Interviewer: An aspartate sits beside a phenylalanine on a helix of our target, a bacterial HigA-family antidote protein. The binder facing it is an antibody Fv, with heavy (HC) and light (LC) chains each numbered sequentially.

Target: MYSLKRKPTHPGEILKKDFLEPLELTQTALAKELNTTFRTINELMNEKRNISPEMAIKLSRYFGTTVELWLNLQNQYDIHKINAKKSKTLERIKPYCKTHGKAA

Starting binder: VH: QITLKESGPTLVKPTQTLTLTCTFSGFSVSNSDVRASWIRQPPGKALEWLALILRSGIEINNPSLKSRLTVTKDTSKNQVVLTMTNMDPVDTATYYCARILRKFALAYWGQGTLVTVSS VL: DIQMTQSPSSLSTSVGDRVTITCRASQGSSSLLAWYQQKPGKAPKLLIYEASNLESGVASRFSGSGSGTDFTFTISSLQPEDVATYFCQQFPRMPFTFGQGTKLEIK

Folding the sequences together gives this model.
């Protein structure tokens, strides 16, 4: 899987540029094959929608990829986005420390 | 003219990790949407698809081997690299790299390299 | 996984004869089947992609047809240089799978 040190590609871009464009498969045709709407596919391609577990299953069944391919792409993208925000709330979380378990 | 050439060890021992390099000539893996695949052919047997690497650098592995395979691009060396862990004598085969064109057809192949796995 | 079954496994025929090789997919596949030629000690060479499209620089005596699960590869008039093993490959459904090959020889 990709390193978190670089911006991961949105799974919609992978679907668009590595599957649909090379295969000359239209968004309308894909929506029909996946039993979903054109709007859903279009929003994925435009990175306005995340890949849900249900969509990951549909893509894996249609293309023969693993479900994990799509879910991992989505997770890496989301983790990168969250880390890029440098949230103060997340940075305040301290590692687990065994001294909390000594109280008795 | 585009050519591909596999390189790496020709003999490995069982349990060792195999690393094979596919070097592109006449074309840059960084300057185009290069997609590549690794394929093997055991002596006298059918070809078996191992993995591909997409233009983005994302790998997709044959599920039967996915825990053993890693494919990466090294754009500074104009190479695609296959790593395969825990080699076994049944993995003895000629290993090919190929460039994907024509909607995932394997348009250009390297010459292949025979890898023998034995004690 | 989609299994590709080729027929026949070997074929011996005469120069000038028409050669027909078939591939059958175990499940419905797209018409994105490819055909390759492999000579002894050499890498495979792409001849036909998308079931029927001839790759650039490939002789016109080679052709392909079919869709769904049944595909045919034809050499209209066998030439001496066509002695090789031929095999099909299905895509885009992963894993990509190959037929076991047809060894073609001249009597």
């Amino acid at each position: 899987m990709y390193s978190l040190k670089r911006k991961p590609t949105h799974p919609g871009e992978i679907l668009k540029k590595d599957f649909l464009e090379p295969l000359e498969l239209t968004q309308t045709a894909l929506a029909k094959e996946l039993n979903t709407t054109f709007r859903t596919i279009n929003e994925l391609m435009n990175e306005k929608r995340n890949i849900s577990p249900e969509m990951a299953i549909k893509l894996s069944r249609y293309f023969g990829t693993t479900v994990e391919l799509w879910l991992n792409l989505q997770n890496q993208y989301d983790i990168h986005k969250i880390n890029a925000k440098k949230s103060k709330t997340l940075e305040r979380i301290k590692p687990y420390c065994k001294t909390h378990g000594k109280a008795a | 003219q585009i050519t591909l050439k596999e390189s790496g060890p020709t003999l490995v021992k069982p349990t060792q990790t195999l690393t094979l390099t596919c070097t592109f000539s006449g074309f840059s893996v960084s300057n185009s949407d290069v997609r590549a695949s690794w394929i093997r052919q055991p002596p006298g047997k059918a070809l078996e698809w191992l993995a591909l690497i997409l233009r983005s650098g994302i790998e997709i592995n044959n599920p039967s081997l996915k825990s053993r395979l890693t494919v990466t691009k090294d754009t500074s060396k104009n190479q695609v690299v296959l790593t395969m862990t825990n080699m076994d004598p049944v993995d003895t085969a000629t290993y090919y790299c190929a460039r994907i064109l024509r909607k995932f057809a394997l348009a250009y192949w390297g010459q292949g390299t025979l890898v023998t796995v034995s004690s | 996984d989609i299994q590709m079954t080729q027929s026949p496994s070997s074929l011996s025929t005469s120069v000038g004869d028409r050669v027909t090789i078939t591939c059958r997919a175990s499940q419905g596949s797209s018409s994105l089947l490819a055909w390759y030629q492999q000579k002894p000690g050499k890498a495979p060479k792409l001849l036909i992609y998308e079931a029927s499209n001839l790759e650039s620089g490939v002789a016109s005596r080679f052709s392909g047809s079919g869709s769904g699960t049944d595909f045919t590869f034809t050499i209209s008039s066998l030439q001496p240089e066509d002695v090789a093993t031929y095999f099909c490959q299905q895509f885009p459904r992963m894993p990509f799978t190959f037929g076991q090959g047809t060894k073609l020889e001249i009597k």

Designer: All structures and outcomes here are computed predictions, not measurements. Binder residues carry HC or LC, and unprefixed ones, like that aspartate, D18, are the target's. Each design is compared with the best so far, the reference.

Interviewer: Does LC M94→I make a better or a worse binder?

Designer: A worse one, by prediction. In CDR-L3, methionine lies against F19 and G64. Isoleucine keeps the backbone hydrogen bond to F63 but loses that packing, perhaps because it branches so near the backbone. New contacts elsewhere with P22 and L23 don't compensate.

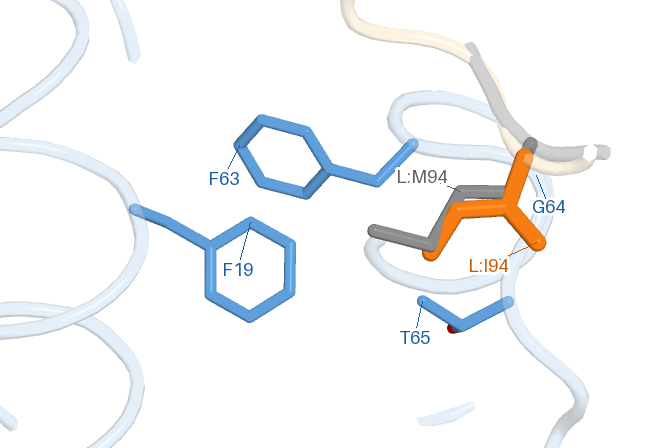
LC M94→I beside F19, F63, G64 and T65, with the old side chain gray, the new orange and the target blue. Here and below, any dashes link polar atoms that lie close in one sampled model; some don't hold up in repeat predictions, and the text doesn't count them.

Interviewer: What happens to affinity with LC L32→M?

Designer: Predicted affinity holds steady. Either side chain only grazes L23 from CDR-L1, and the reference keeps leucine.

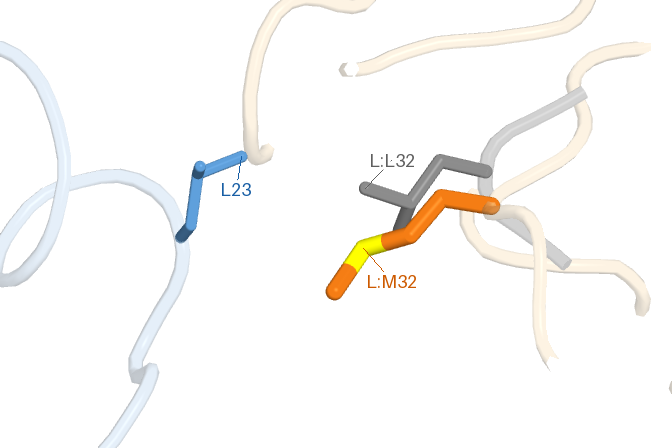
LC L32→M beside L23.

Interviewer: Would LC P92→A bind more weakly or more strongly?

Designer: More weakly, the prediction says. This CDR-L3 proline rests on L23, which alanine hardly reaches. The binder shifts, gaining contacts with F19, L69 and T65 but losing others, including HC R55's backbone hydrogen bond to D18. The rigid ring may help position the binder.

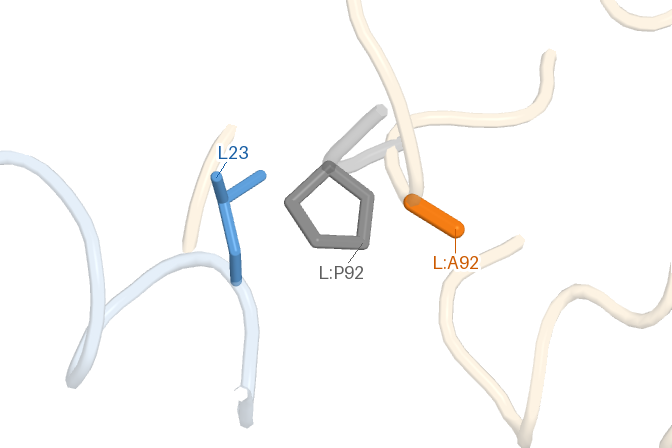
LC P92→A near L23, with the old binder laid onto the new pose.

Interviewer: Suppose HC N31→D is introduced. What happens to binding?

Designer: Little change is predicted. Neither residue makes lasting contact with the target from CDR-H1, and asparagine stays.

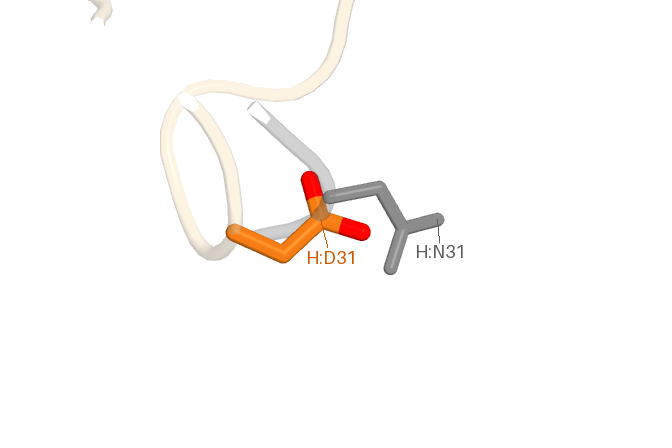
HC N31→D, with no target residue close enough to draw.

Interviewer: Are HC R55→K, HC S56→K and HC F104→Y together expected to enhance or reduce affinity?

Designer: They're expected to reduce it sharply. In the reference's CDR-H2, HC R55 forms salt bridges with E13 and D18, while HC S56 brushes I14 and D18. HC F104, in CDR-H3, leans on L23. The variant can't be placed reliably, and no single mutation can be blamed.

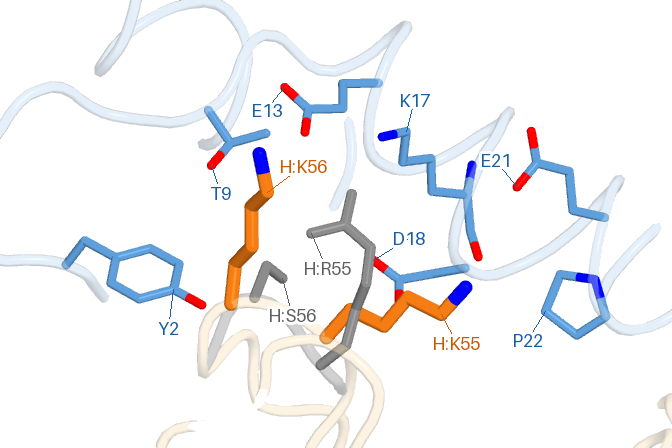
HC R55→K and HC S56→K near E13, K17 and D18, laid onto the earlier pose.

Interviewer: Does HC S56→W alone make a better or a worse binder?

Designer: A far worse one, as modelled, with no dependable pose. Serine only skims I14 and D18, but there may be no room for a bulky indole so near that helix.

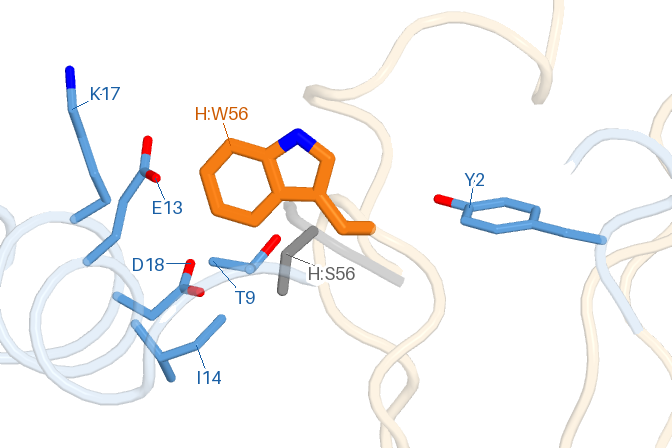
HC S56→W near E13, I14, K17 and D18.

Interviewer: What happens to affinity with HC L54→H, HC R55→Q and HC F104→Y?

Designer: Computed affinity falls. Histidine keeps leucine's contact with D18 and adds I14. Tyrosine trades L23 for P22 and D18, hydrogen-bonding to the latter's backbone. Glutamine, however, loses all of arginine's contacts. Losing that charge beside two acids plausibly outweighs the gains, even with HC R35 now bridging to D18, though the mutations aren't separated.

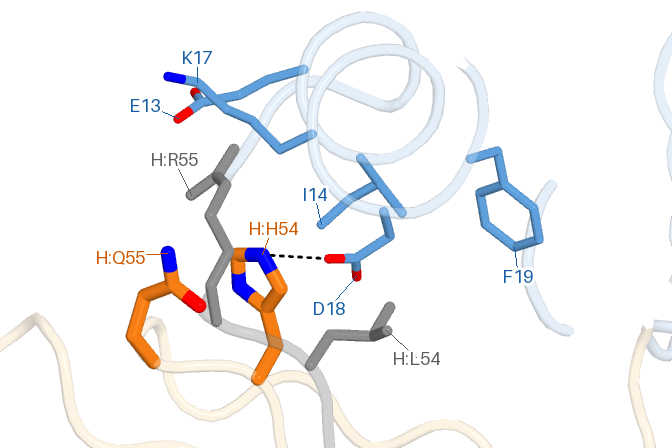
HC L54→H and HC R55→Q near E13, I14, K17, D18 and F19.

Interviewer: Would a design with HC L54→F, HC I100→V and LC M94→F bind more weakly or more strongly?

Designer: More strongly, by prediction, and it becomes the reference. HC F54 reaches F19 as well as D18, bringing one aromatic ring to another. LC F94 holds G64 and the backbone bond to F63, but gives up F19. Neither HC I100 nor HC V100 steadily touches the target. HC R55 keeps its salt bridges while losing its other D18 contacts. The credit belongs to the set.

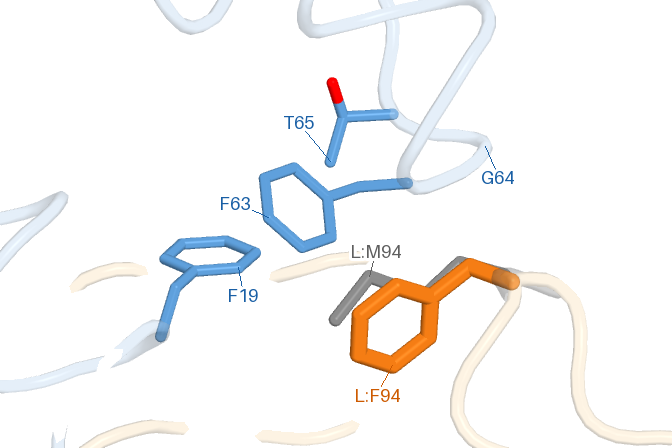
LC M94→F beside F19, F63, G64 and T65.

Interviewer: Suppose HC R55→E, HC I58→D and HC K103→L go in. What follows?

Designer: Modelled binding weakens greatly, and no trustworthy pose emerges. An acid replaces the arginine facing E13 and D18, another replaces the isoleucine against hydrophobic I14 and L73, and leucine can't reproduce HC K103's salt bridge from CDR-H3 to E24. Any of these could contribute.

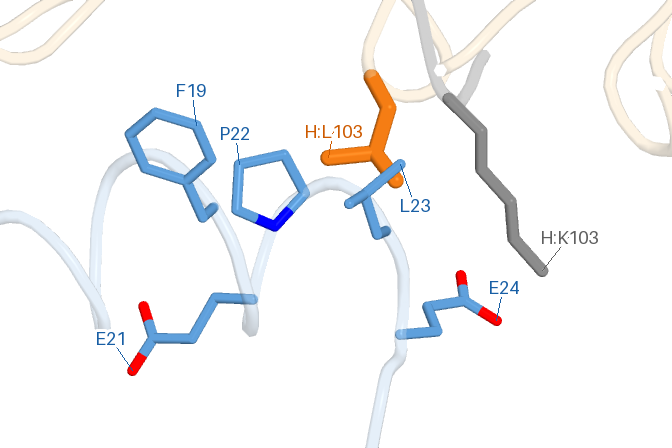
HC K103→L near P22, L23 and E24, laid onto the earlier pose.

Interviewer: Is HC I58→V expected to enhance or reduce affinity?

Designer: It's expected to do neither. The shorter valine keeps I14 and lets go of L73, suggesting that contact is dispensable. Isoleucine stays.

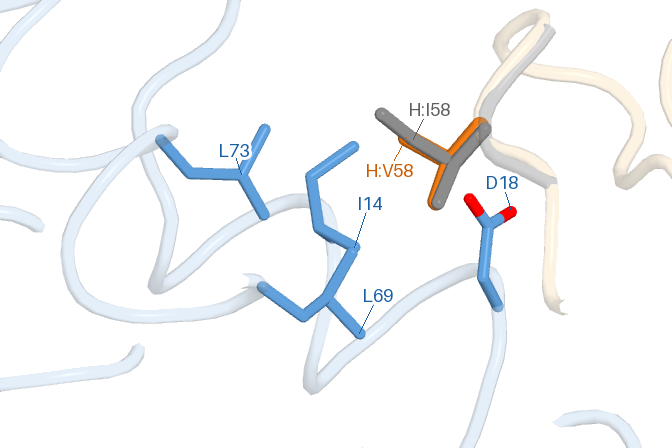
HC I58→V near I14, D18, L69 and L73.

Interviewer: Is the binder better or worse with LC P92→L?

Designer: Far worse, in the prediction. Leucine, though larger, loses steady contact with L23. Since alanine also falls short, proline's shape and backbone constraint seem to matter more than hydrophobic bulk.

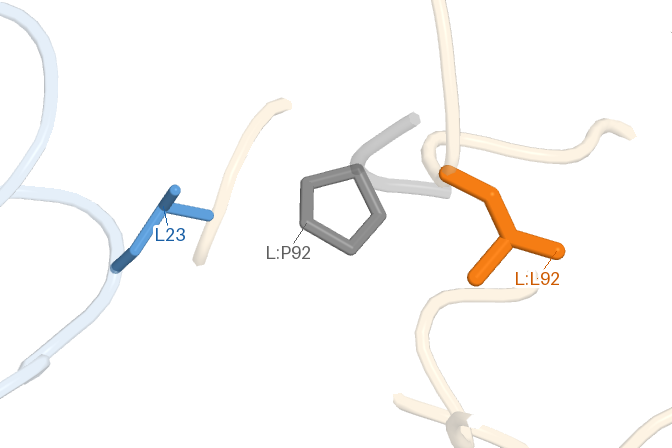
LC P92→L near L23.

Interviewer: What happens to affinity with LC R93→W?

Designer: Predicted affinity drops steeply. Arginine hydrogen-bonds to the backbone of R61 and sits against G64. Tryptophan meets Y62 instead, and neighbouring LC F94 loses its backbone bond to F63. Arginine may hold CDR-L3 in register at this helix end.

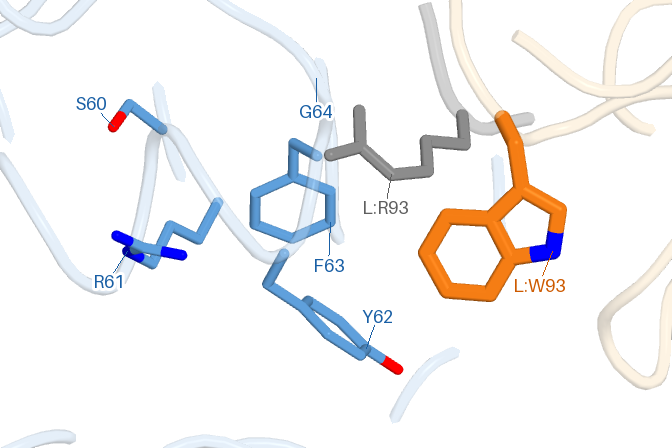
LC R93→W beside R61, Y62, F63 and G64.

Interviewer: Would HC S56→G bind more weakly or more strongly?

Designer: Much more weakly, as computed, and its placement is uncertain. In this reference, serine hydrogen-bonds to D18. Glycine removes the hydroxyl and may loosen the loop. Taken with tryptophan, that suggests a need for a small polar side chain.

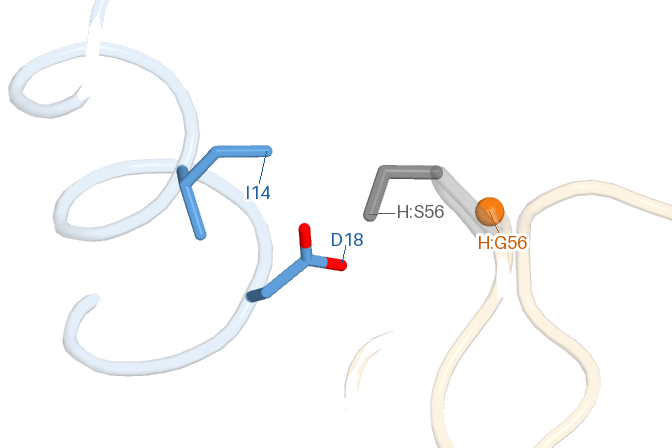
HC S56→G beside I14 and D18.

Interviewer: Suppose HC R55→Y, LC P92→A and LC F94→N are combined. What happens to binding?

Designer: It's predicted to weaken severely, with no settled pose to inspect. The mutations remove the charge paired with E13 and D18, the proline on L23 and the ring on G64. The alanine hurts alone in the starting binder, but its share here is unknown.

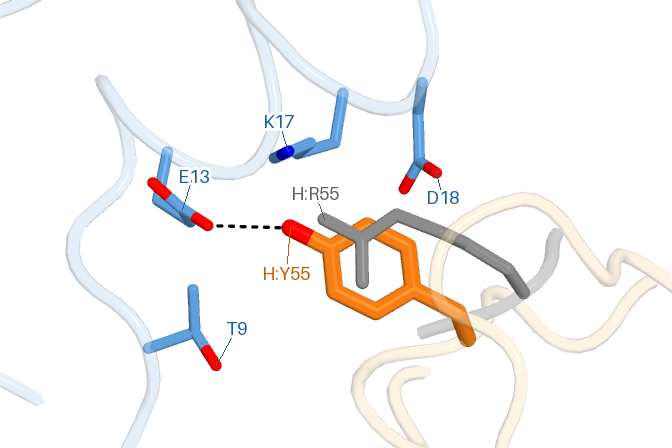
HC R55→Y near T9, E13, K17 and D18.

Interviewer: Should we expect HC F54→R, HC K103→Y and LC R93→L to enhance or reduce affinity?

Designer: Expect a large reduction. The variant has no convincing placement. It replaces the side chains that pack against F19, pair with E24 and bond to R61's backbone, so the cause can't be narrowed down.

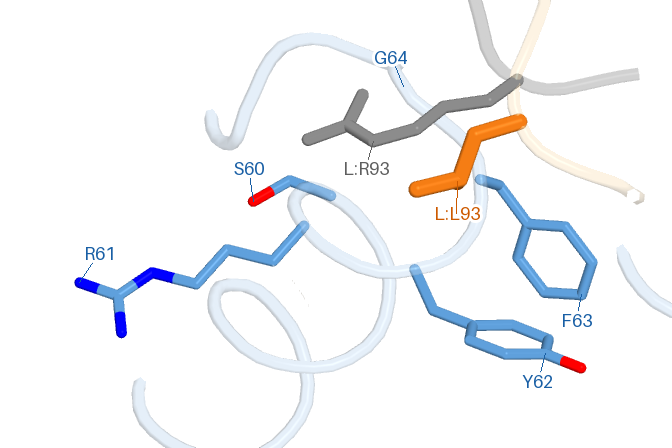
LC R93→L near R61, Y62, F63 and G64, laid onto the earlier pose.

Interviewer: Does HC A105→I make a better or a worse binder?

Designer: A better one, by prediction, and it becomes the reference. Neither residue has steady target contact, but nearby HC R102 gains a salt bridge to E24, and HC K103 a backbone hydrogen bond to P22. HC I58 loses L73. The larger side chain may act indirectly, by shaping CDR-H3.

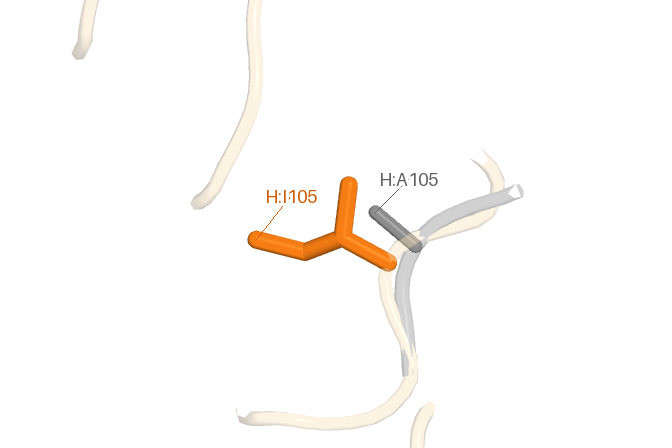
HC A105→I, with no target residue close enough to draw.

Interviewer: Which design is best overall?

Designer: That one, predicted to be far better than the start, with a confidently modelled interface. It carries HC L54→F, HC I100→V, HC A105→I and LC M94→F.

Final binder: VH: QITLKESGPTLVKPTQTLTLTCTFSGFSVSNSDVRASWIRQPPGKALEWLALIFRSGIEINNPSLKSRLTVTKDTSKNQVVLTMTNMDPVDTATYYCARVLRKFILAYWGQGTLVTVSS VL: DIQMTQSPSSLSTSVGDRVTITCRASQGSSSLLAWYQQKPGKAPKLLIYEASNLESGVASRFSGSGSGTDFTFTISSLQPEDVATYFCQQFPRFPFTFGQGTKLEIK

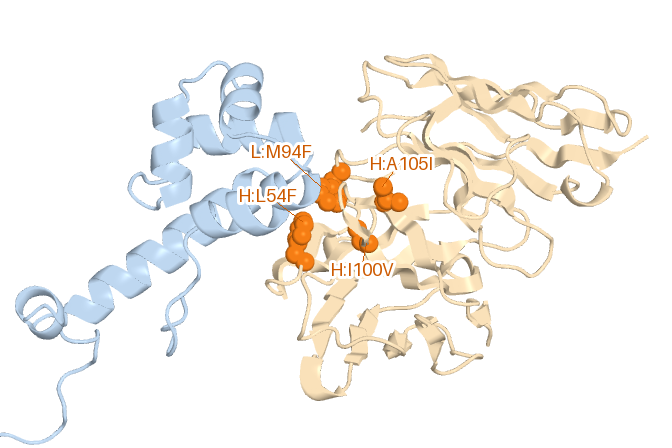
The final complex, with the target pale blue, the binder pale orange and the changed side chains as orange spheres.

Interviewer: So what does this target want from a binder?

Designer: The predictions favor positive charges at its acids, with hydrophobic packing alongside. D18 takes a salt bridge from HC R55 and a hydrogen bond from the small HC S56, while aromatic HC F54 covers D18 and F19. E24 pairs with HC R102 and HC K103, apparently helped by isoleucine at HC 105. HC F104 lies on P22 and L23, and proline at LC 92 meets L23. LC R93 and LC F94 bond to the backbone at R61 and F63, and both rest against G64.

They disfavor tryptophan or glycine at HC 56, alanine or leucine at LC 92, tryptophan at LC 93 and isoleucine at LC 94. Designs replacing HC R55 or HC K103 also fare worse, though always with other mutations present. Conservative changes at HC 31, HC 58 and LC 32 make little predicted difference.